Biochemist: The target is adenosylcobinamide amidohydrolase from Oceanospirillum, and the binder is an 83-residue minibinder.

The target's sequence is: MRLHPARQRLTDFASVVHTHHHLMVYMEKPHQVLSSAVLNGGLQWVNGVLNLRVPKHTDQYEPAELTLTRYGEAHGITGTLVGMMTAASMDSYRLARRSADGIEIVVLTTAGLANARCAGDRAEYRRMVSEPEEIGTINIILLTNACLTQAALVEAVMMVTEAKATALQSAAVLSPVSGKIATGTGTDSVALVNGFGPEVKFCGKHVLFGELLAEAVVEAVSGAISWERATYGGQL

The starting binder is: MKPFDDETLEEMLEIIAKDDDLKNLVDELSDENGKMSEEASRELLEAVFGSEDEEIDDEDVFFFWFFMGRNGFGKLFKKYLKR

Here is the predicted structure of the unmutated complex.
């Protein structure tokens, strides 16, 4: 079965569908995506990026990758899909944009705070080789028309991660494990959609691309945090 | 109907558990493994939440079927009753 919810244009090359159940980015042609996603993570050429809310009461014996693939097919994906799962409400969805010099940065996020952690907190899984369920809590999709080099894609992941931590710090989100300011959750994920436009080699804090990327991520993540707090009661 | 989420699923389980006709409907709509077709899933959702003024959204029917119906909602419900 195919479903056709209304698409909203994000950029010249991508649109998004946001329902109560998922966030799906559609690209008109394959784009290079660097991600930590459970389906097709790493560096891949893909036509879509899925962030799927998974219900709590599933006794799933199906691998997550197959579930995400089937969901994408039902929603019109005809090529390779990067797929993430989340426990976060799709009402936490936030969109932020920055642009300069003909380059755009678009950030989409969903976020929940139930699984907040500070990096370095004591882990629940006590073996070096562990296979936990990978259902995300803060999932971030970033798109740019810039053509980042492979090194710049790695630097951009670093910058997204720092900006997410900044948003959590500014909101004083605490880890229930350690009581420290959280830097994320146990199961965060990111997907960076690379473009075909001007080459970008550097995206650190000292250059404009890095500044605008970080500002967009902070805005989106802070907005999602604010929504979650207003909905589930005050923290702090 | 509110958007189908975890709260809606819990509400659905409670409603069915209190209504012998709905319990029978779950059995009728389920195969031997507790699985339901998408059509059966719509019928169940309409029986639990339906009204003349609201059709249940196709995305909610698909979501319920995709995660619950095709994976054996009938078995999940039987486990719920044993709680």
């Amino acid at each position: 079965m195919r479903l056709h919810p209304a698409r909203q244009r994000l950029t010249d090359f991508a649109s998004v569908v946001h329902t109560h159940h998922h966030l799906m980015v559609y690209m008109e042609k394959p784009h290079q995506v660097l991600s930590s996603a459970v389906l097709n993570g790493g560096l891949q050429w893909v036509n879509g990026v899925l962030n799927l809310r998974v219900p709590k009461h599933t006794d799933q014996y199906e691998p997550a990758e197959l579930t995400l693939t089937r969901y994408g097919e039902a929603h019109g994906i005809t090529g390779t899909l990067v797929g993430m799962m989340t426990a976060a409400s799709m009402d936490s969805y936030r969109l932020a944009r920055r642009s300069a010099d003909g380059i755009e940065i678009v950030v989409l996020t969903t976020a929940g705070l139930a699984n907040a952690r500070c990096a370095g907190d004591r882990a629940e899984y006590r073996r070096m080789v562990s296979e936990p369920e990978e259902i995300g809590t803060i999932n971030i999709i970033l798109l740019t028309n810039a053509c980042l080099t492979q090194a710049a894609l790695v630097e951009a992941v670093m910058m997204v991660t720092e900006a997410k931590a900044t948003a959590l710090q500014s909101a004083a989100v605490l880890s229930p494990v350690s009581g420290k300011i959280a830097t994320g959750t146990g199961t965060d994920s990111v997907a960076l959609v690379n473009g075909f436009g001007p080459e970008v080699k550097f995206c650190g804090k000292h250059v404009l691309f890095g500044e605008l990327l970080a500002e967009a991520v902070v805005e989106a993540v802070s907005g999602a945090i604010s929504w979650e707090r207003a909905t589930y009661g005050g923290q702090l | 109907m509110k958007p189908f989420d975890d709260e809606t699923l819990e509400e659905m389980l409670e409603i069915i558990a209190k209504d012998d006709d709905l319990k029978n409907l779950v059995d009728e709509l389920s195969d031997e493994n507790g699985k339901m077709s998408e059509e059966a899933s719509r019928e169940l959702l309409e029986a639990v939440f339906g009204s003349e003024d609201e059709e249940i959204d196709d995305e909610d029917v698909f979501f319920f079927w995709f995660f619950m119906g095709r994976n054996g909602f009938g078995k999940l419900f039987k486990k719920y009753l044993k709680r």

Where do they meet?

Structural biologist: The site includes the target's loop at His20 and His21, a strand and loop from Leu52 to Glu62, and a helix from Thr67 to His75. The binder faces it mainly with its fourth helix. All structures and binding effects here are predictions from modelled interfaces, not measurements.

Biochemist: Take the start as our working design. What does N71R do?

Structural biologist: It ranks about the same, so Asn71 stays. On the binder's fourth helix, the asparagine only grazes target Gln60. Arginine forms a salt bridge with target Glu62 and a hydrogen bond to target Thr67. Losses elsewhere, including the salt bridge from binder Lys79 to target Asp59, may offset those gains.

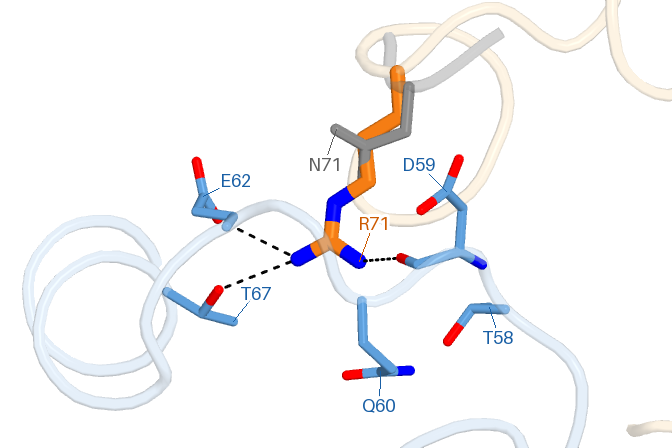
The N71R swap, with the old side chain in gray, the new one in orange, and target residues including Gln60, Glu62 and Thr67 in blue. These views use one predicted model apiece and draw its polar contacts as dashes; the discussion ignores those that don't recur across predictions.

Biochemist: How about L9H, in the first helix?

Structural biologist: Predicted binding is essentially unchanged, and the swap is not kept. Binder Leu9 rests against target His57, whereas histidine finds no lasting partner, which suggests that this contact contributes little.

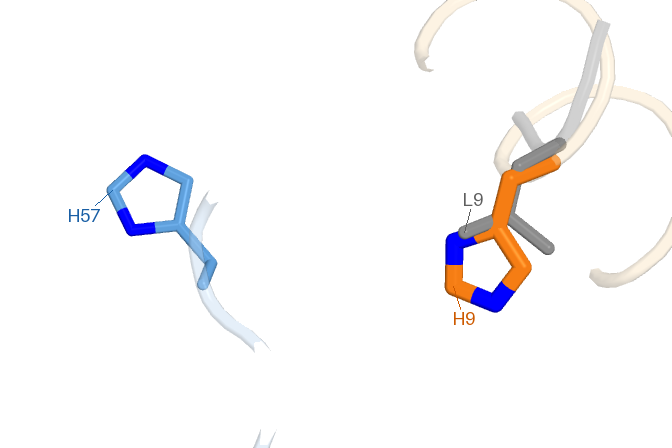
The L9H swap beside target His57.

Biochemist: And E38D, in the third helix?

Structural biologist: That mutant ranks far worse and is dropped. Binder Glu38 lies against target Met1, but with the shorter aspartate the binder cannot be placed with confidence. There are no reliable new contacts to explain the result.

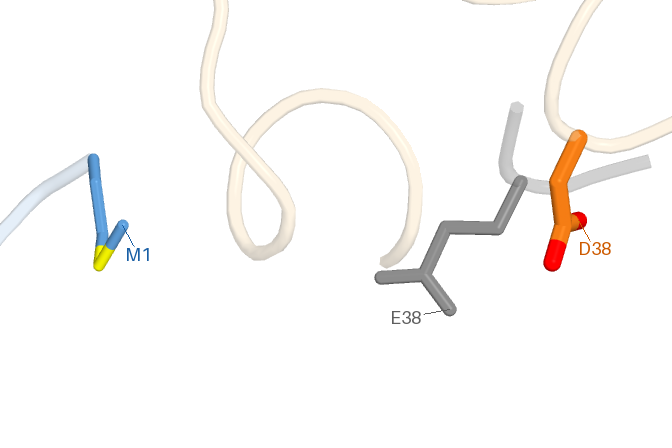
The E38D swap with target Met1.

Biochemist: What happens with F63Y, on the fourth helix?

Structural biologist: It is predicted to boost binding and joins the working design. Binder Phe63 sits against target His21 and Pro55. Tyrosine keeps both contacts and adds a hydrogen bond to the backbone of target Arg53. The gain probably comes from giving the new hydroxyl a partner while preserving the ring's packing.

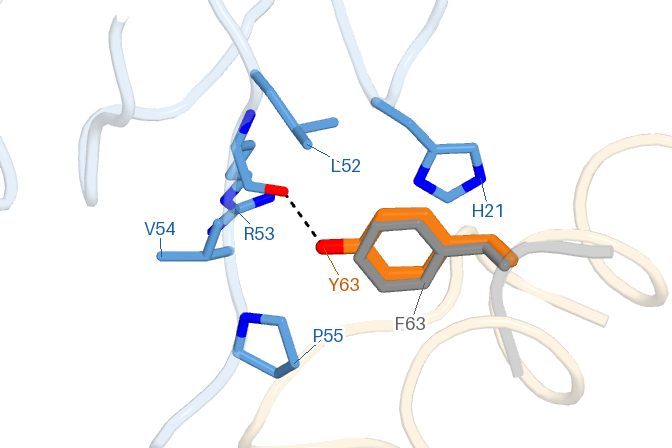
The F63Y swap among target His21, Arg53 and Pro55.

Biochemist: What about the same change a turn along, F66Y?

Structural biologist: This one is computed to be unfavorable, so Phe66 remains. Either ring lies against Thr67, Arg70 and Tyr71 of the target helix, and tyrosine adds hydrogen bonds to the backbone of Thr67 and Tyr71 there. A helical backbone is largely hydrogen-bonded already, so those bonds may not repay the cost of taking the hydroxyl out of water.

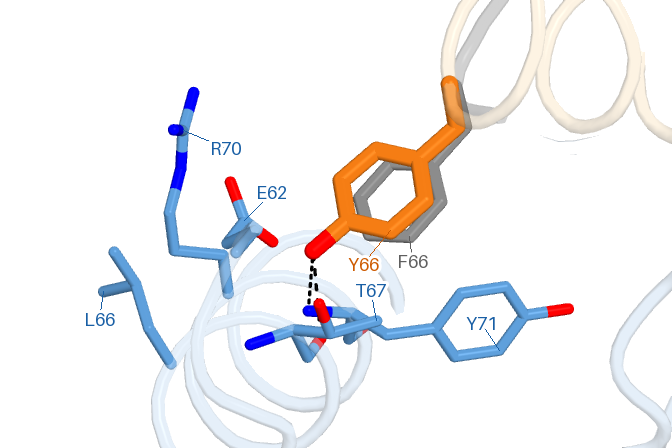
The F66Y swap with target Thr67, Arg70 and Tyr71.

Biochemist: How does F62H fare?

Structural biologist: It is predicted to diminish binding sharply and is discarded. Phe62, also on the binder's fourth helix, nestles against target Tyr71, Ala74 and His75. Histidine loses the first and only skims the other two. Its smaller, more polar ring seems unable to cover this patch.

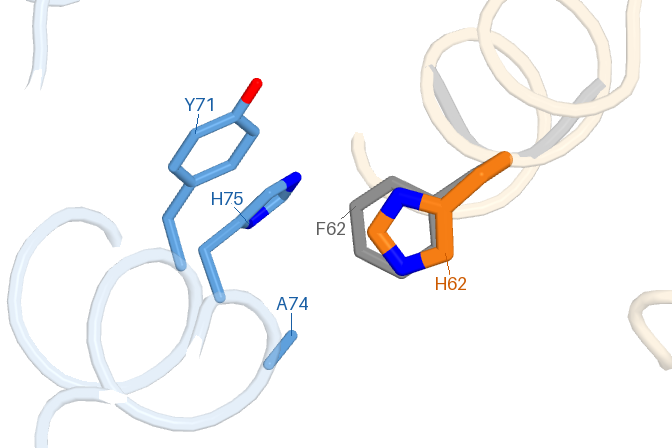
The F62H swap near target Tyr71, Ala74 and His75.

Biochemist: And M68Y, on that same helix?

Structural biologist: The mutant ranks better, so the working design now carries F63Y/M68Y. Both methionine and tyrosine lean on target Pro55. Elsewhere, the backbone of binder Phe4 gains a hydrogen bond to target His21, while binder Asp60 loses its bond to that histidine, and binder Asp6 and Tyr63 come away from target Pro55. Aromatic rings often stack well on proline, which may help, though the contacts alone don't settle the cause.

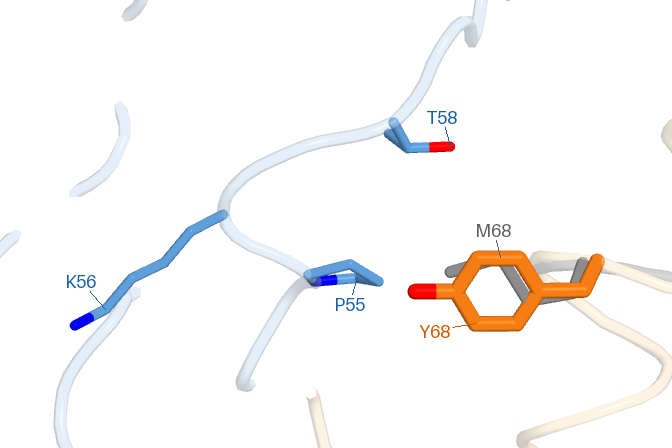
The M68Y swap beside target Pro55, Lys56 and Thr58.

Biochemist: What does reversing a charge with E38K do?

Structural biologist: It is computed to be about neutral, and Glu38 stays. In the current working design, neither glutamate nor lysine holds a steady contact with the target. A negative charge appears unnecessary here, which leaves the E38D result unexplained.

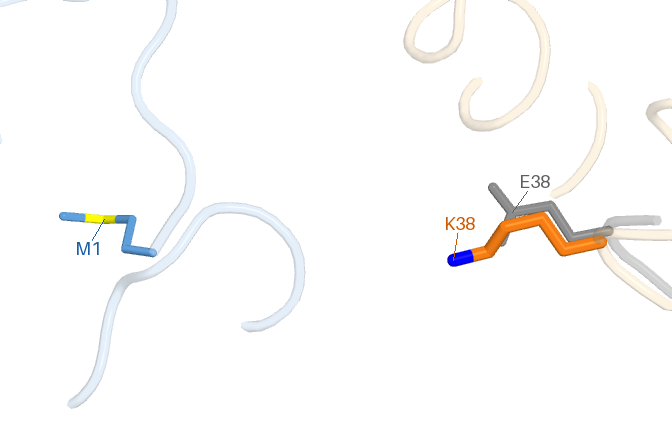
The E38K swap with target Met1.

Biochemist: What about F66H?

Structural biologist: That swap is computed to be strongly unfavorable and is left out. Histidine touches the same target residues as phenylalanine, Thr67, Arg70 and Tyr71, and adds a hydrogen bond to the threonine's backbone. Binder Phe4 loses its bond to target His21, although binder Asp60 and Tyr63 recover their earlier contacts. Together with F66Y, this suggests that the patch prefers a nonpolar side chain, even when a polar one can make a hydrogen bond.

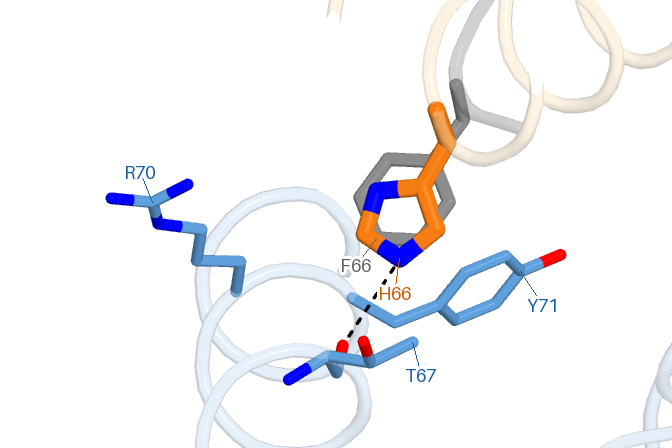
The F66H swap against target Thr67, Arg70 and Tyr71.

Biochemist: And next door, F67Y?

Structural biologist: It ranks far worse, so Phe67 is retained. From the binder's fourth helix, phenylalanine spans Val54 and Pro55 of the target loop and Thr67 of the target helix. Tyrosine keeps the loop contacts but loses the threonine, and makes no hydrogen bond to the target. There may be neither room nor a partner for its hydroxyl.

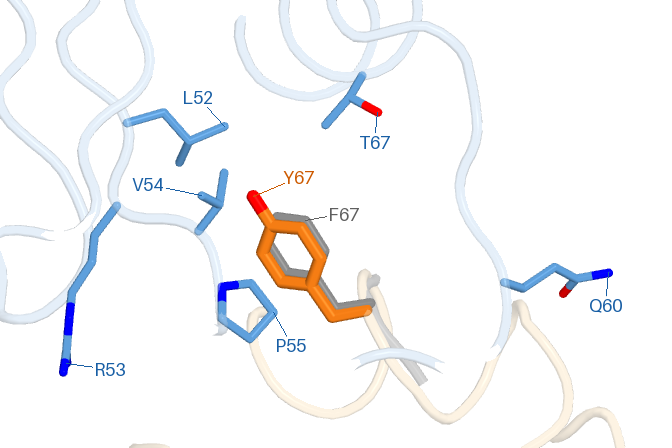
The F67Y swap among target Val54, Pro55 and Thr67.

Biochemist: What does F67R do there?

Structural biologist: It is predicted to diminish binding greatly and is also set aside. Of phenylalanine's three target partners, arginine keeps only Val54. Binder Tyr68 also leaves target Pro55, and hydrogen bonds to target His21 and Tyr71 disappear. A flexible, charged side chain probably suits this largely nonpolar spot poorly and unsettles the surrounding interface.

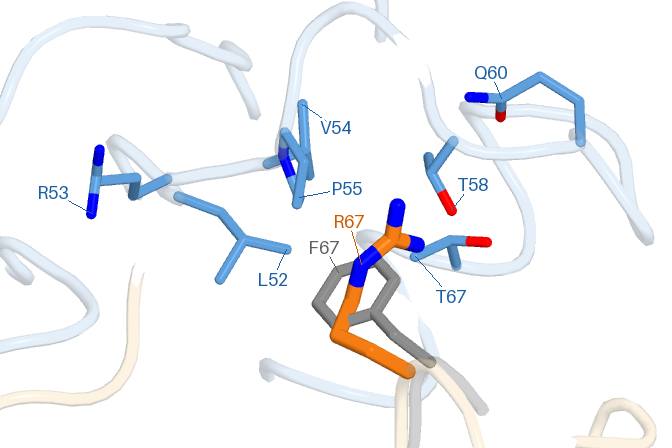
The F67R swap with target Val54, Pro55, Gln60 and Thr67.

Biochemist: How does D60G compare with the working design?

Structural biologist: The two rank about level, and Asp60 stays. Aspartate and glycine alike just brush target His21 from the binder's fourth helix. Binder Tyr63 regains target Pro55, and binder Tyr68 makes a hydrogen bond to the backbone of target His57, but these additions bring no clear predicted benefit.

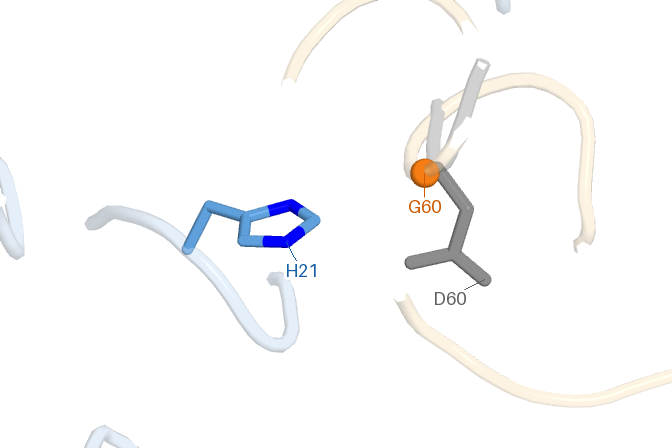
The D60G swap near target His21.

Biochemist: What about D5Y, in the binder's N-terminal loop?

Structural biologist: It is computed to be favorable and enters the working design. Binder Asp5 hardly reaches target Arg53. Tyrosine lies along target Arg53, Val54, Pro55 and Lys56, and forms a hydrogen bond to the valine's backbone. The likely benefit is that a nearly idle position now supplies both a broad packing surface and a polar anchor.

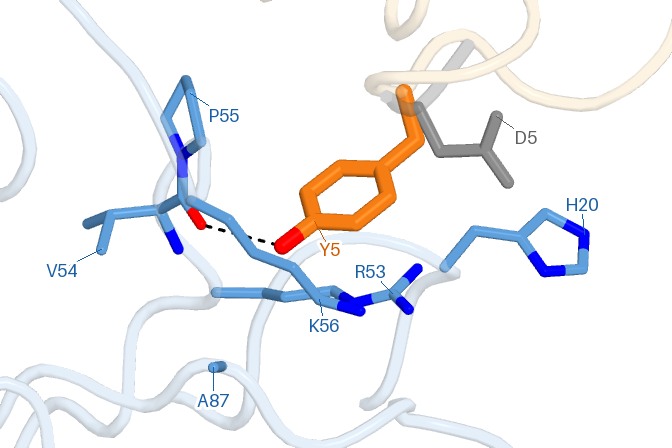
The D5Y swap alongside target Arg53, Val54, Pro55 and Lys56.

Biochemist: How does F66I turn out?

Structural biologist: This mutant ranks worse, and Phe66 stays. Isoleucine meets the same target residues, Thr67, Arg70 and Tyr71, so the contacts don't reveal the difference. Being nonpolar is apparently not enough, and a flat ring may fit this helix surface better than a branched chain.

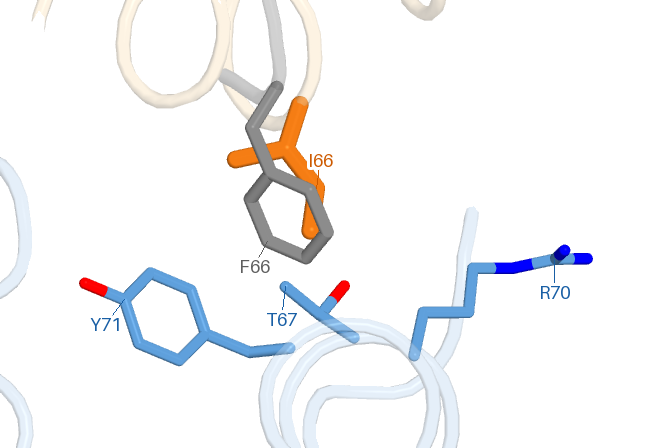
The F66I swap beside target Thr67, Arg70 and Tyr71.

Biochemist: And N71Q?

Structural biologist: It is predicted to leave binding much as it is, so it isn't adopted. In this working design, binder Asn71 rests on target Gln60 and forms a hydrogen bond with it. The glutamine bonds to the same residue through its own backbone, while the salt bridge from binder Lys79 to target Asp59 is lost, apparently at little cost.

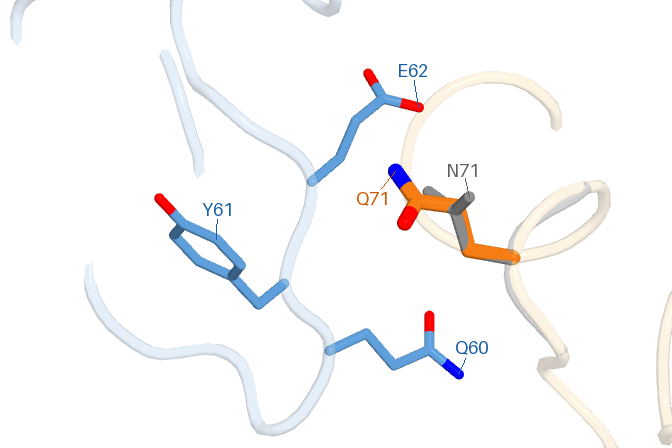
The N71Q swap near target Gln60, Tyr61 and Glu62.

Biochemist: Which design comes out best overall?

Structural biologist: The one carrying D5Y/F63Y/M68Y. It ranks far better than the start, and its interface is predicted with confidence.

Its sequence is: MKPFYDETLEEMLEIIAKDDDLKNLVDELSDENGKMSEEASRELLEAVFGSEDEEIDDEDVFYFWFFYGRNGFGKLFKKYLKR

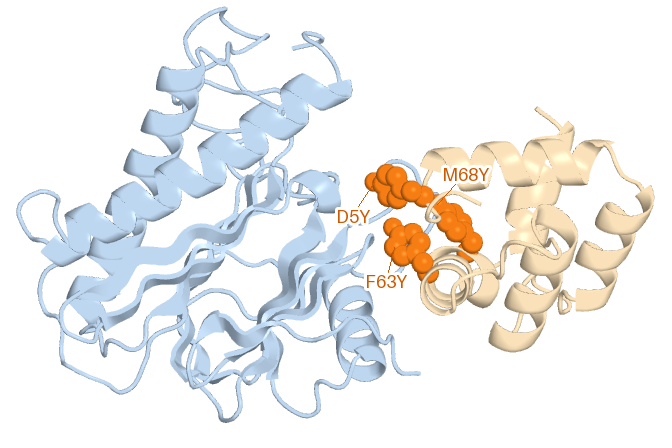
The whole final complex, with the target in pale blue, the binder in pale orange, and the side chains of D5Y/F63Y/M68Y as orange spheres.

Biochemist: So what does this target want from a binder?

Structural biologist: The predictions favor an aromatic face on the binder's fourth helix. Binder Phe62 and Phe66 cover the target helix, and binder Phe67 links that helix to the loop at target Val54 and Pro55. Phenylalanine ranks above every alternative tried at those three positions.

Tyrosine is favored along the target's stretch from Arg53 to Lys56. Binder Tyr5 and Tyr63 combine ring packing with hydrogen bonds to its backbone, and binder Tyr68 rests on target Pro55. Around this core, binder Arg70 and Lys79 form modelled salt bridges with target Glu62 and Asp59, respectively, though no swap tests them directly.

The predictions argue against histidine at binder position 62, polar rings or isoleucine at 66, and a hydroxyl or positive charge at 67. They also disfavor aspartate at 38, for no clear reason, while the swaps at 9, 60 and 71 make little difference. An extra hydrogen bond is not enough by itself: the favored ones come with good ring packing and reach the target's strand and loop, whereas mutants that add them to its helical backbone rank worse.